Researcher: The most striking residue at this site is a tryptophan on one of the target's helices, with a pair of arginines further along. The target is an adenylyltransferase AadA C-terminal domain-containing protein from Actinomycetes, and the binder is a nanobody.

The target sequence is MLITMVLMGGSSVFGPAAGEVLEPVPREDLRAALLDGVPGLLGEVETDTRNVLLTFARIWSTLVTGRIWSKDEAASWALARLPVEHRAVLVRARSIYLGLEDERWDDLQDAVWEHVGYVRRQIQAVSGSGVGYSG

The starting nanobody is QVQLVESGGGLVQAGGSLRLSCAASRSVSSFIVVGWYRQAPGKQRELVADILGKNNTNYADSVKGRFTIARDNAKNTAYLQMNSLKPEDTAVYYCNAVVDDDGYLDLWGQGTQVTVSS

Predicted complex (target, then binder):
Amino acid sequence: MLITMVLMGGSSVFGPAAGEVLEPVPREDLRAALLDGVPGLLGEVETDTRNVLLTFARIWSTLVTGRIWSKDEAASWALARLPVEHRAVLVRARSIYLGLEDERWDDLQDAVWEHVGYVRRQIQAVSGSGVGYSG
Amino acid sequence: QVQLVESGGGLVQAGGSLRLSCAASRSVSSFIVVGWYRQAPGKQRELVADILGKNNTNYADSVKGRFTIARDNAKNTAYLQMNSLKPEDTAVYYCNAVVDDDGYLDLWGQGTQVTVSS
């Protein structure tokens, strides 16, 4: 994700991507790549919870801001925007990522799914959730 | 390829009920996420209800207490029970699902029209 975003170039203030003299990768391709990862994350919510929560924060923040964020920065960005009831599991994910807590999710799976549902809905709203459908 | 097929739409008088169904065209391992969305003419598609994971359900404020989403994993089918229908519920209703079918797929149905007459 991070390397691809840098190589795709792509911001309003840009030069060519590495290996391309002339053109950055269009924003539509970046959005598609981020969205393509979401179904797999949903399949891993209960098995790789910390990484799923932090990666959702990175996807959401990138789609809204157009900037690449570290997992820690993306978590901080998301916490500033989340309703209070959806913050706790991301705080925990961030604390675990930083080495400040032991990894444990057994008693939090409902809250994790509530958080994931909220962020998925924000991602859909920002990206236009329609599929490629003629008509 | 797996497709989602909606059924159950139609014309109903205000105060009436409809039950929408959304079925996978063949068996899948699981429905991780199911959701119902609706789009009225000239408006953006909006979430009506979803189920994520085991039993995490969410509803739009406009339908709480009137609509119930359900999932039957054995039949690979999701449902939306719509009671106390109002003219403002008139829209095309779309099913969305994330399914485990040797990989994770995010699928959308083609939509079913619901029309609530006053």

How do they meet?

Modeller: Every structure and binding effect described here is predicted by computation, not measured. Numbering runs sequentially along each chain, with no antibody scheme. Your tryptophan is the target's W113, and the arginines are R120 and R121. The nanobody's CDR2 lies along that helix, while CDR1 and part of CDR3 cover a second patch, from target P39 to G43. Substitutions are always in the nanobody, and each design is compared with the baseline, the best one so far.

Researcher: What happens with L to Q at position 52, together with D to V at position 106?

Modeller: That design ranks far worse. In the baseline, L52 of CDR2 rests against target W113 and G117, and D106 of CDR3 forms a salt bridge with target R120. The variant has no reliable placement on the target. It makes a greasy contact polar and removes a charge partner, and either could be responsible.

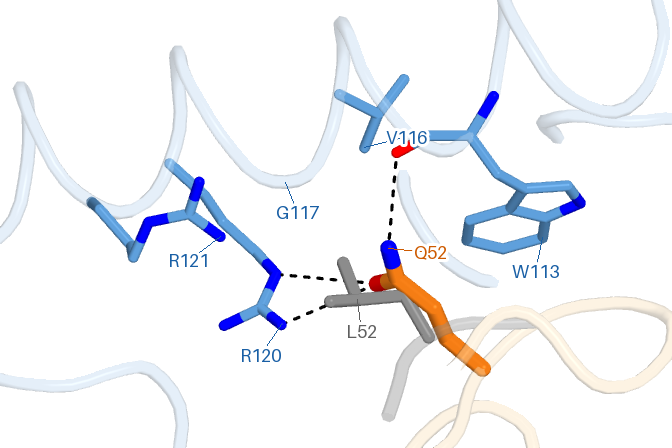
L to Q at position 52 near target W113, G117 and R120, with the old side chain gray, the new one orange and target residues blue. Dashes in these pictures mark polar contacts in a single prediction; some don't hold up in repeat predictions, and the text doesn't count them.

Researcher: And I to R at position 32, with L to Y at position 52?

Modeller: The pair scores far below the baseline. I32, in CDR1, normally leans on target L42, a hydrophobic neighbor that arginine may suit poorly. Position 52 also grows beside W113. The prediction settles on no dependable complex, so this design cannot separate the effects.

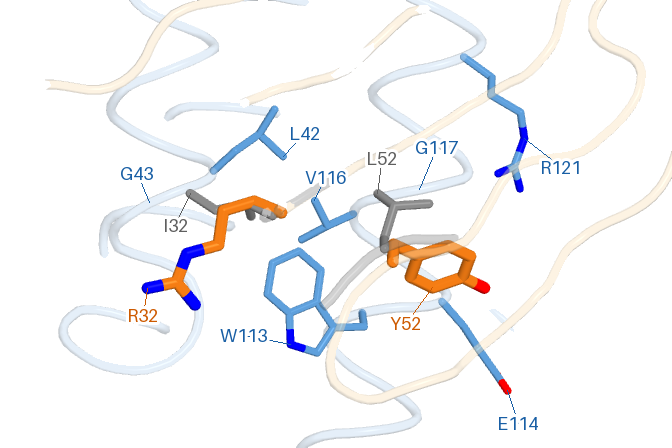
I to R at position 32 and L to Y at position 52, overlaid on the baseline pose near target L42, W113 and G117.

Researcher: What about D to A at position 50 alone?

Modeller: It is expected to be a much weaker binder. D50, in CDR2, pairs its negative charge with target R121. Alanine cannot do that, and the docking becomes uncertain. With nothing else changed, this suggests the salt bridge helps anchor the nanobody.

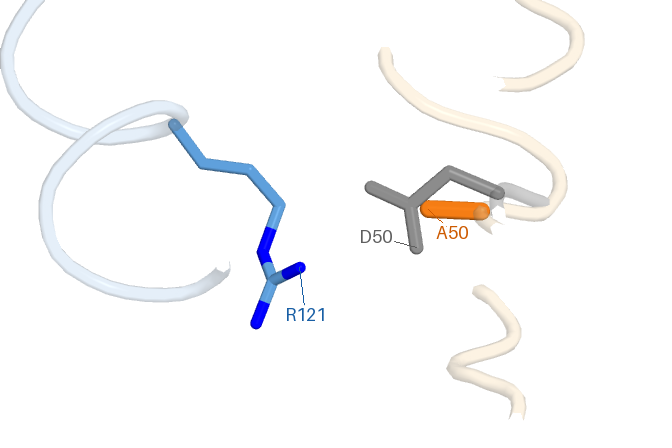
D to A at position 50, superimposed on the baseline pose beside target R121.

Researcher: Suppose we take D to K at position 50 and D to Y at position 106.

Modeller: The result ranks far worse. Both salt bridges, to R121 and R120, lose their acid, and no convincing arrangement emerges. Lysine would bring a positive charge toward R121, so repulsion is plausible, though its share is unknown.

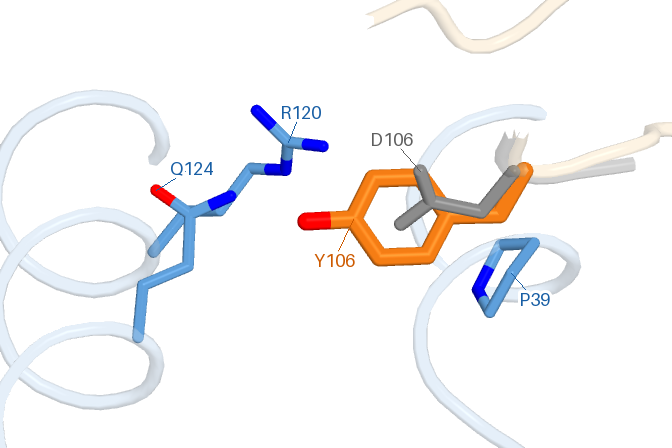
D to Y at position 106, with the variant laid onto the baseline pose near target P39, R120 and Q124.

Researcher: How does I to Y at position 32 fare?

Modeller: It scores below the baseline. Isoleucine packs against target L42, whereas tyrosine lies against G43 instead. I infer that the compact aliphatic side chain fits the leucine better, and that the ring's new contact does not compensate.

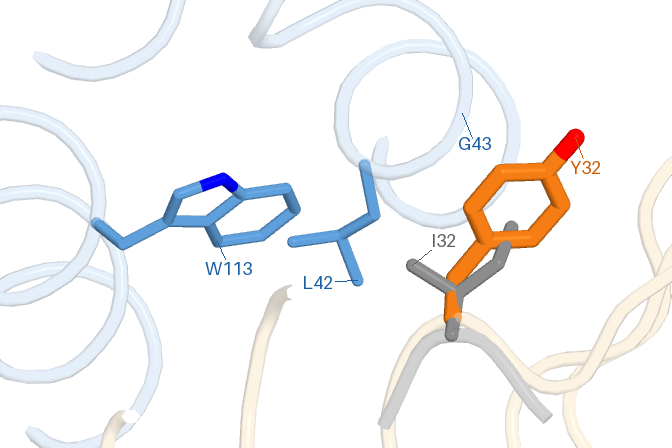
I to Y at position 32, beside target L42 and G43.

Researcher: What of N to V at position 96, plus L to F at position 105?

Modeller: A much weaker binder is expected. Both sit in CDR3, where N96 hydrogen-bonds to target R120 and L105 only grazes P39. The variant's position on the target is unresolved. Valine's side chain cannot make that hydrogen bond, but the bulkier phenylalanine could also be at fault.

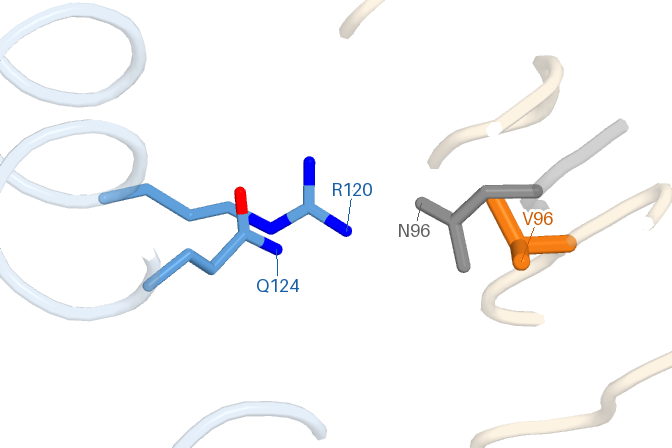
N to V at position 96, near target R120 and Q124.

Researcher: And D to Y at position 106 by itself?

Modeller: Alone, it ranks far worse and yields no trustworthy complex. An acid facing R120 becomes a large neutral ring. Valine here also appeared in a design that fell far, so the lost charge is a reasonable common explanation.

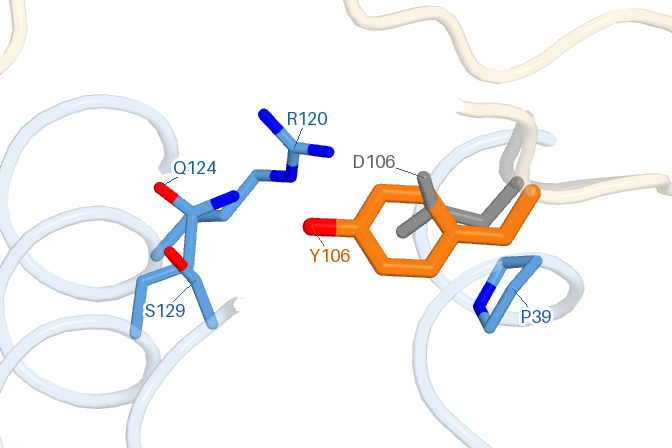
D to Y at position 106, overlaid on the baseline pose with target P39, R120, Q124 and S129.

Researcher: What does L to M at position 105 do?

Modeller: It ranks about level with the baseline. Methionine brushes target P39 as lightly as leucine does, probably because this position is at the margin of the interface. The starting nanobody remains the baseline.

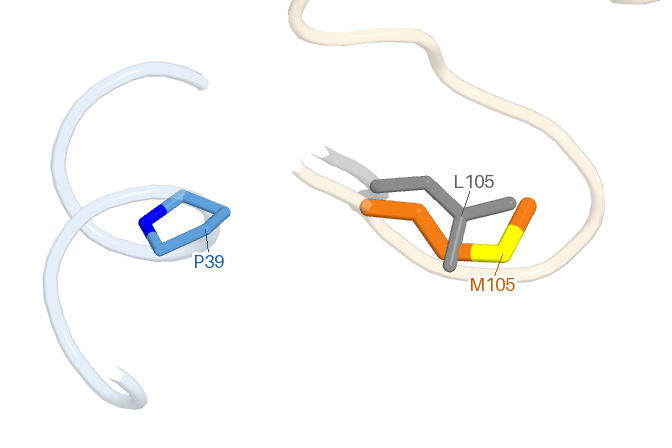
L to M at position 105, next to target P39.

Researcher: How about D to P at position 50, with V to L at position 98?

Modeller: Together they score far below the baseline, with no credible docking. Proline removes the partner of R121 and restricts the backbone. V98, in CDR3, sits against target P39 and L42, where leucine might crowd. Since alanine at position 50 is already so costly, this says little about the leucine.

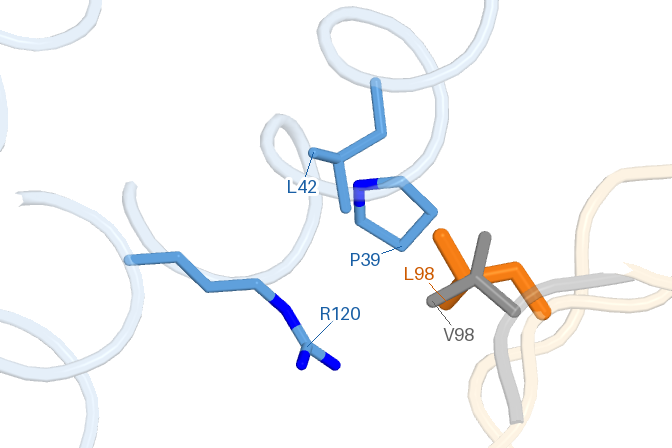
V to L at position 98, with the variant placed on the baseline pose near target P39, L42 and R120.

Researcher: Consider G to Y at position 53 and N to W at position 56.

Modeller: This design ranks worse. In CDR2, G53 hardly reaches target W113, while Y53 packs against it and E46. N56 lies against W113 and E114, but W56 contacts D110 and E114, leaving the target's tryptophan. The nanobody's K54 also gains a salt bridge to target E46. These added contacts do not explain the decline, though two large rings may be awkward in one short loop.

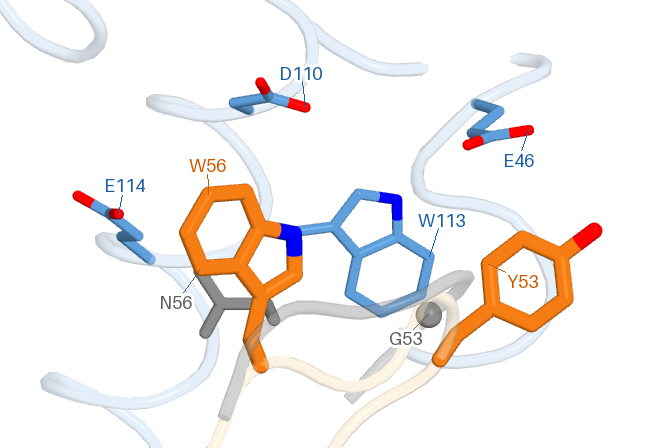
G to Y at position 53 and N to W at position 56, among target E46, D110, W113 and E114.

Researcher: What about L to Y at position 52 on its own?

Modeller: It is expected to be a stronger binder, and becomes the baseline. Tyrosine keeps leucine's contacts with W113 and G117, and both packs against and hydrogen-bonds to target E114. The nanobody's N56 gains a hydrogen bond to E114 while losing touch with W113. A ring with a polar tip seems to suit this partly aromatic, partly charged surface. It also points to arginine at position 32 as the likely problem in the earlier pairing.

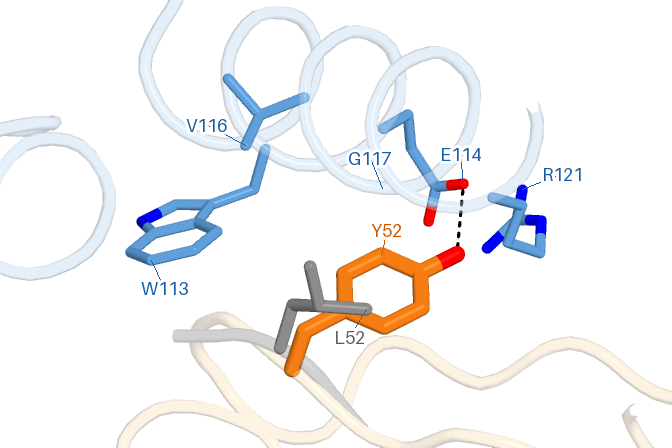
L to Y at position 52, beside target W113, E114 and G117.

Researcher: From there, what does Y to F at position 52 give?

Modeller: Phenylalanine scores below tyrosine, so Y52 stays. The ring still meets W113 and G117 and now reaches target L42, V116 and R120, but its link to E114 is gone. N56 also loses its hydrogen bond to E114 and returns to W113, while D106 picks up P39. The hydroxyl is the only chemical difference, so polar bonding appears to be worth more here than wider packing.

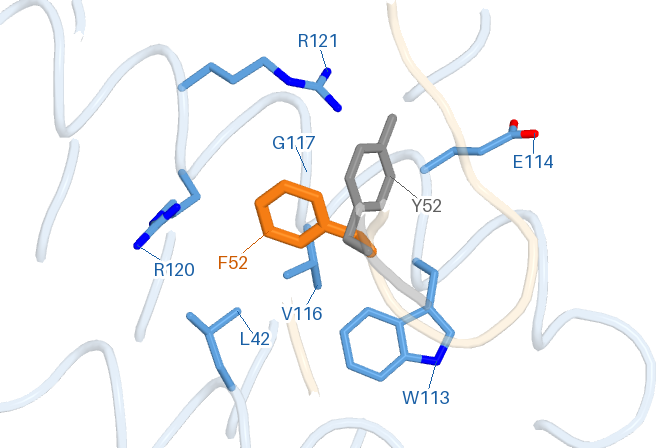
Y to F at position 52, surrounded by target L42, W113, E114, V116, G117 and R120.

Researcher: And V to A at position 98, combined with D to Y at position 106?

Modeller: That combination ranks far worse. Alanine scarcely reaches P39 and L42, which valine covers. Y106 packs against P39 and hydrogen-bonds to target R120 and Q124, and D50 gains a salt bridge to R120. Neutral hydrogen bonds may be a poor replacement for the charge at position 106, consistent with that substitution alone, but the thinner packing at position 98 could contribute too.

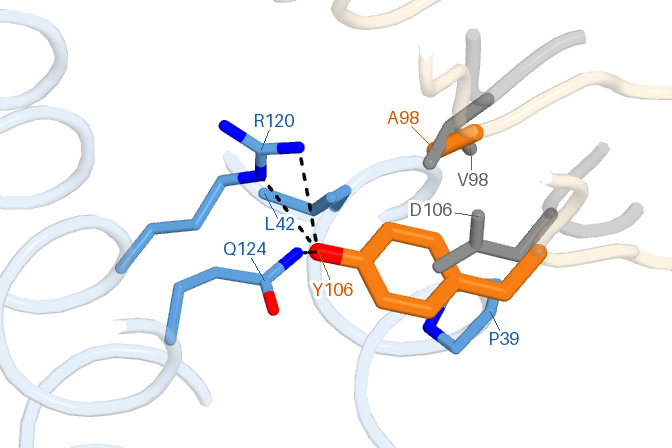
V to A at position 98 and D to Y at position 106, near target P39, L42, R120 and Q124.

Researcher: What happens with N to D at position 58 and Y to L at position 104?

Modeller: The design is expected to be a far weaker binder. In the baseline, N58 of CDR2 rests on target R121, and Y104 of CDR3 spreads over P39, G40 and G43. The variant cannot be placed with confidence. An acid near arginine sounds favorable, and a flat ring may cover glycines better than leucine does, but neither substitution is seen alone.

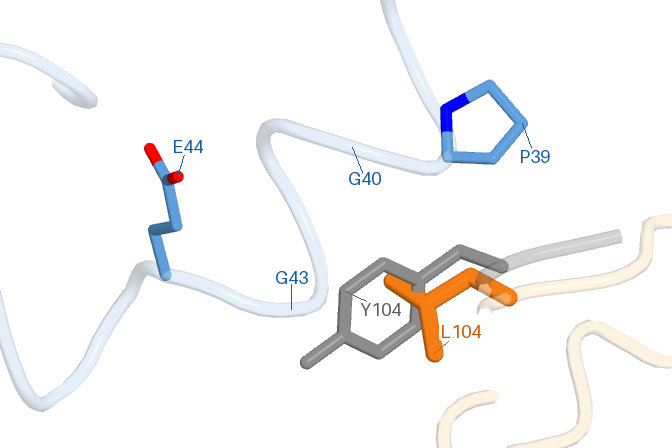
Y to L at position 104, by target P39, G40, G43 and E44.

Researcher: How about G to P at position 53, with N to V at position 56?

Modeller: This pair scores above the baseline and is carried forward. Proline packs against W113, which glycine only skims. Valine gives up asparagine's hydrogen bonds to target D110 and E114, and lies against both W113 and E114. Y52 also leaves E114 to pack against and hydrogen-bond with R120. Compact nonpolar side chains may fit around the tryptophan well, and proline may steady the loop, but the credit belongs to the pair.

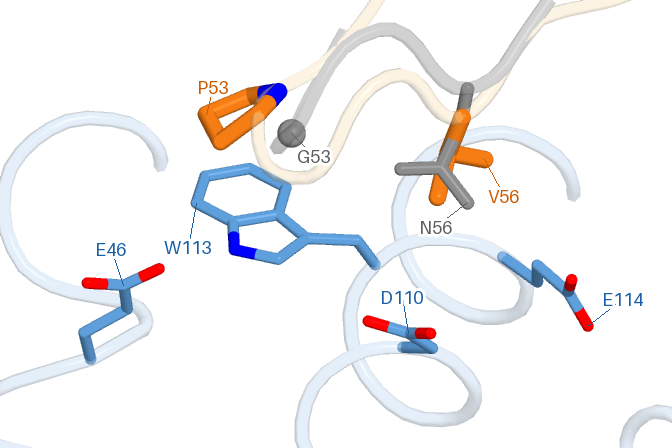
G to P at position 53 and N to V at position 56, near target E46, D110, W113 and E114.

Researcher: Which design comes out best overall?

Modeller: That one, carrying L to Y at position 52, G to P at position 53 and N to V at position 56. It ranks far better than the start, and its predicted interface is confident.

Its sequence is QVQLVESGGGLVQAGGSLRLSCAASRSVSSFIVVGWYRQAPGKQRELVADIYPKNVTNYADSVKGRFTIARDNAKNTAYLQMNSLKPEDTAVYYCNAVVDDDGYLDLWGQGTQVTVSS

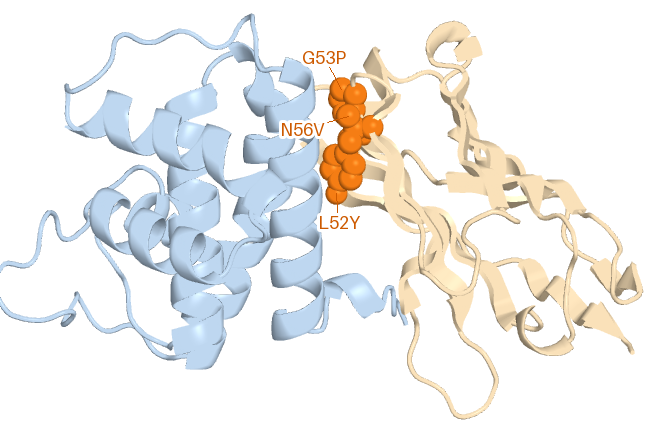
The whole final complex, with the target pale blue, the nanobody pale orange and side chains that differ from the start as orange spheres.

Researcher: So what does this target want from a binder?

Modeller: The predictions favor acids at nanobody positions 50 and 106, facing target R121 and R120. Each has a lone substitution showing how costly its replacement is. Around target W113, they favor tyrosine at position 52, whose hydroxyl can find either E114 or R120, with compact proline and valine together at positions 53 and 56.

On the patch from target P39 to G43, they favor isoleucine at position 32. V98 and Y104 there, and N96 and N58 by the arginines, are sensible to keep, although they change only in pairs. Position 105 accepts leucine or methionine. In the final model, framework Y37, R45, L47 and W108 add untested contacts with target R121, Q124 and the stretch from G130 to Y133.

The predictions argue against removing either acid, putting tyrosine or probably arginine at position 32, dropping the hydroxyl at position 52, or placing large rings at both 53 and 56.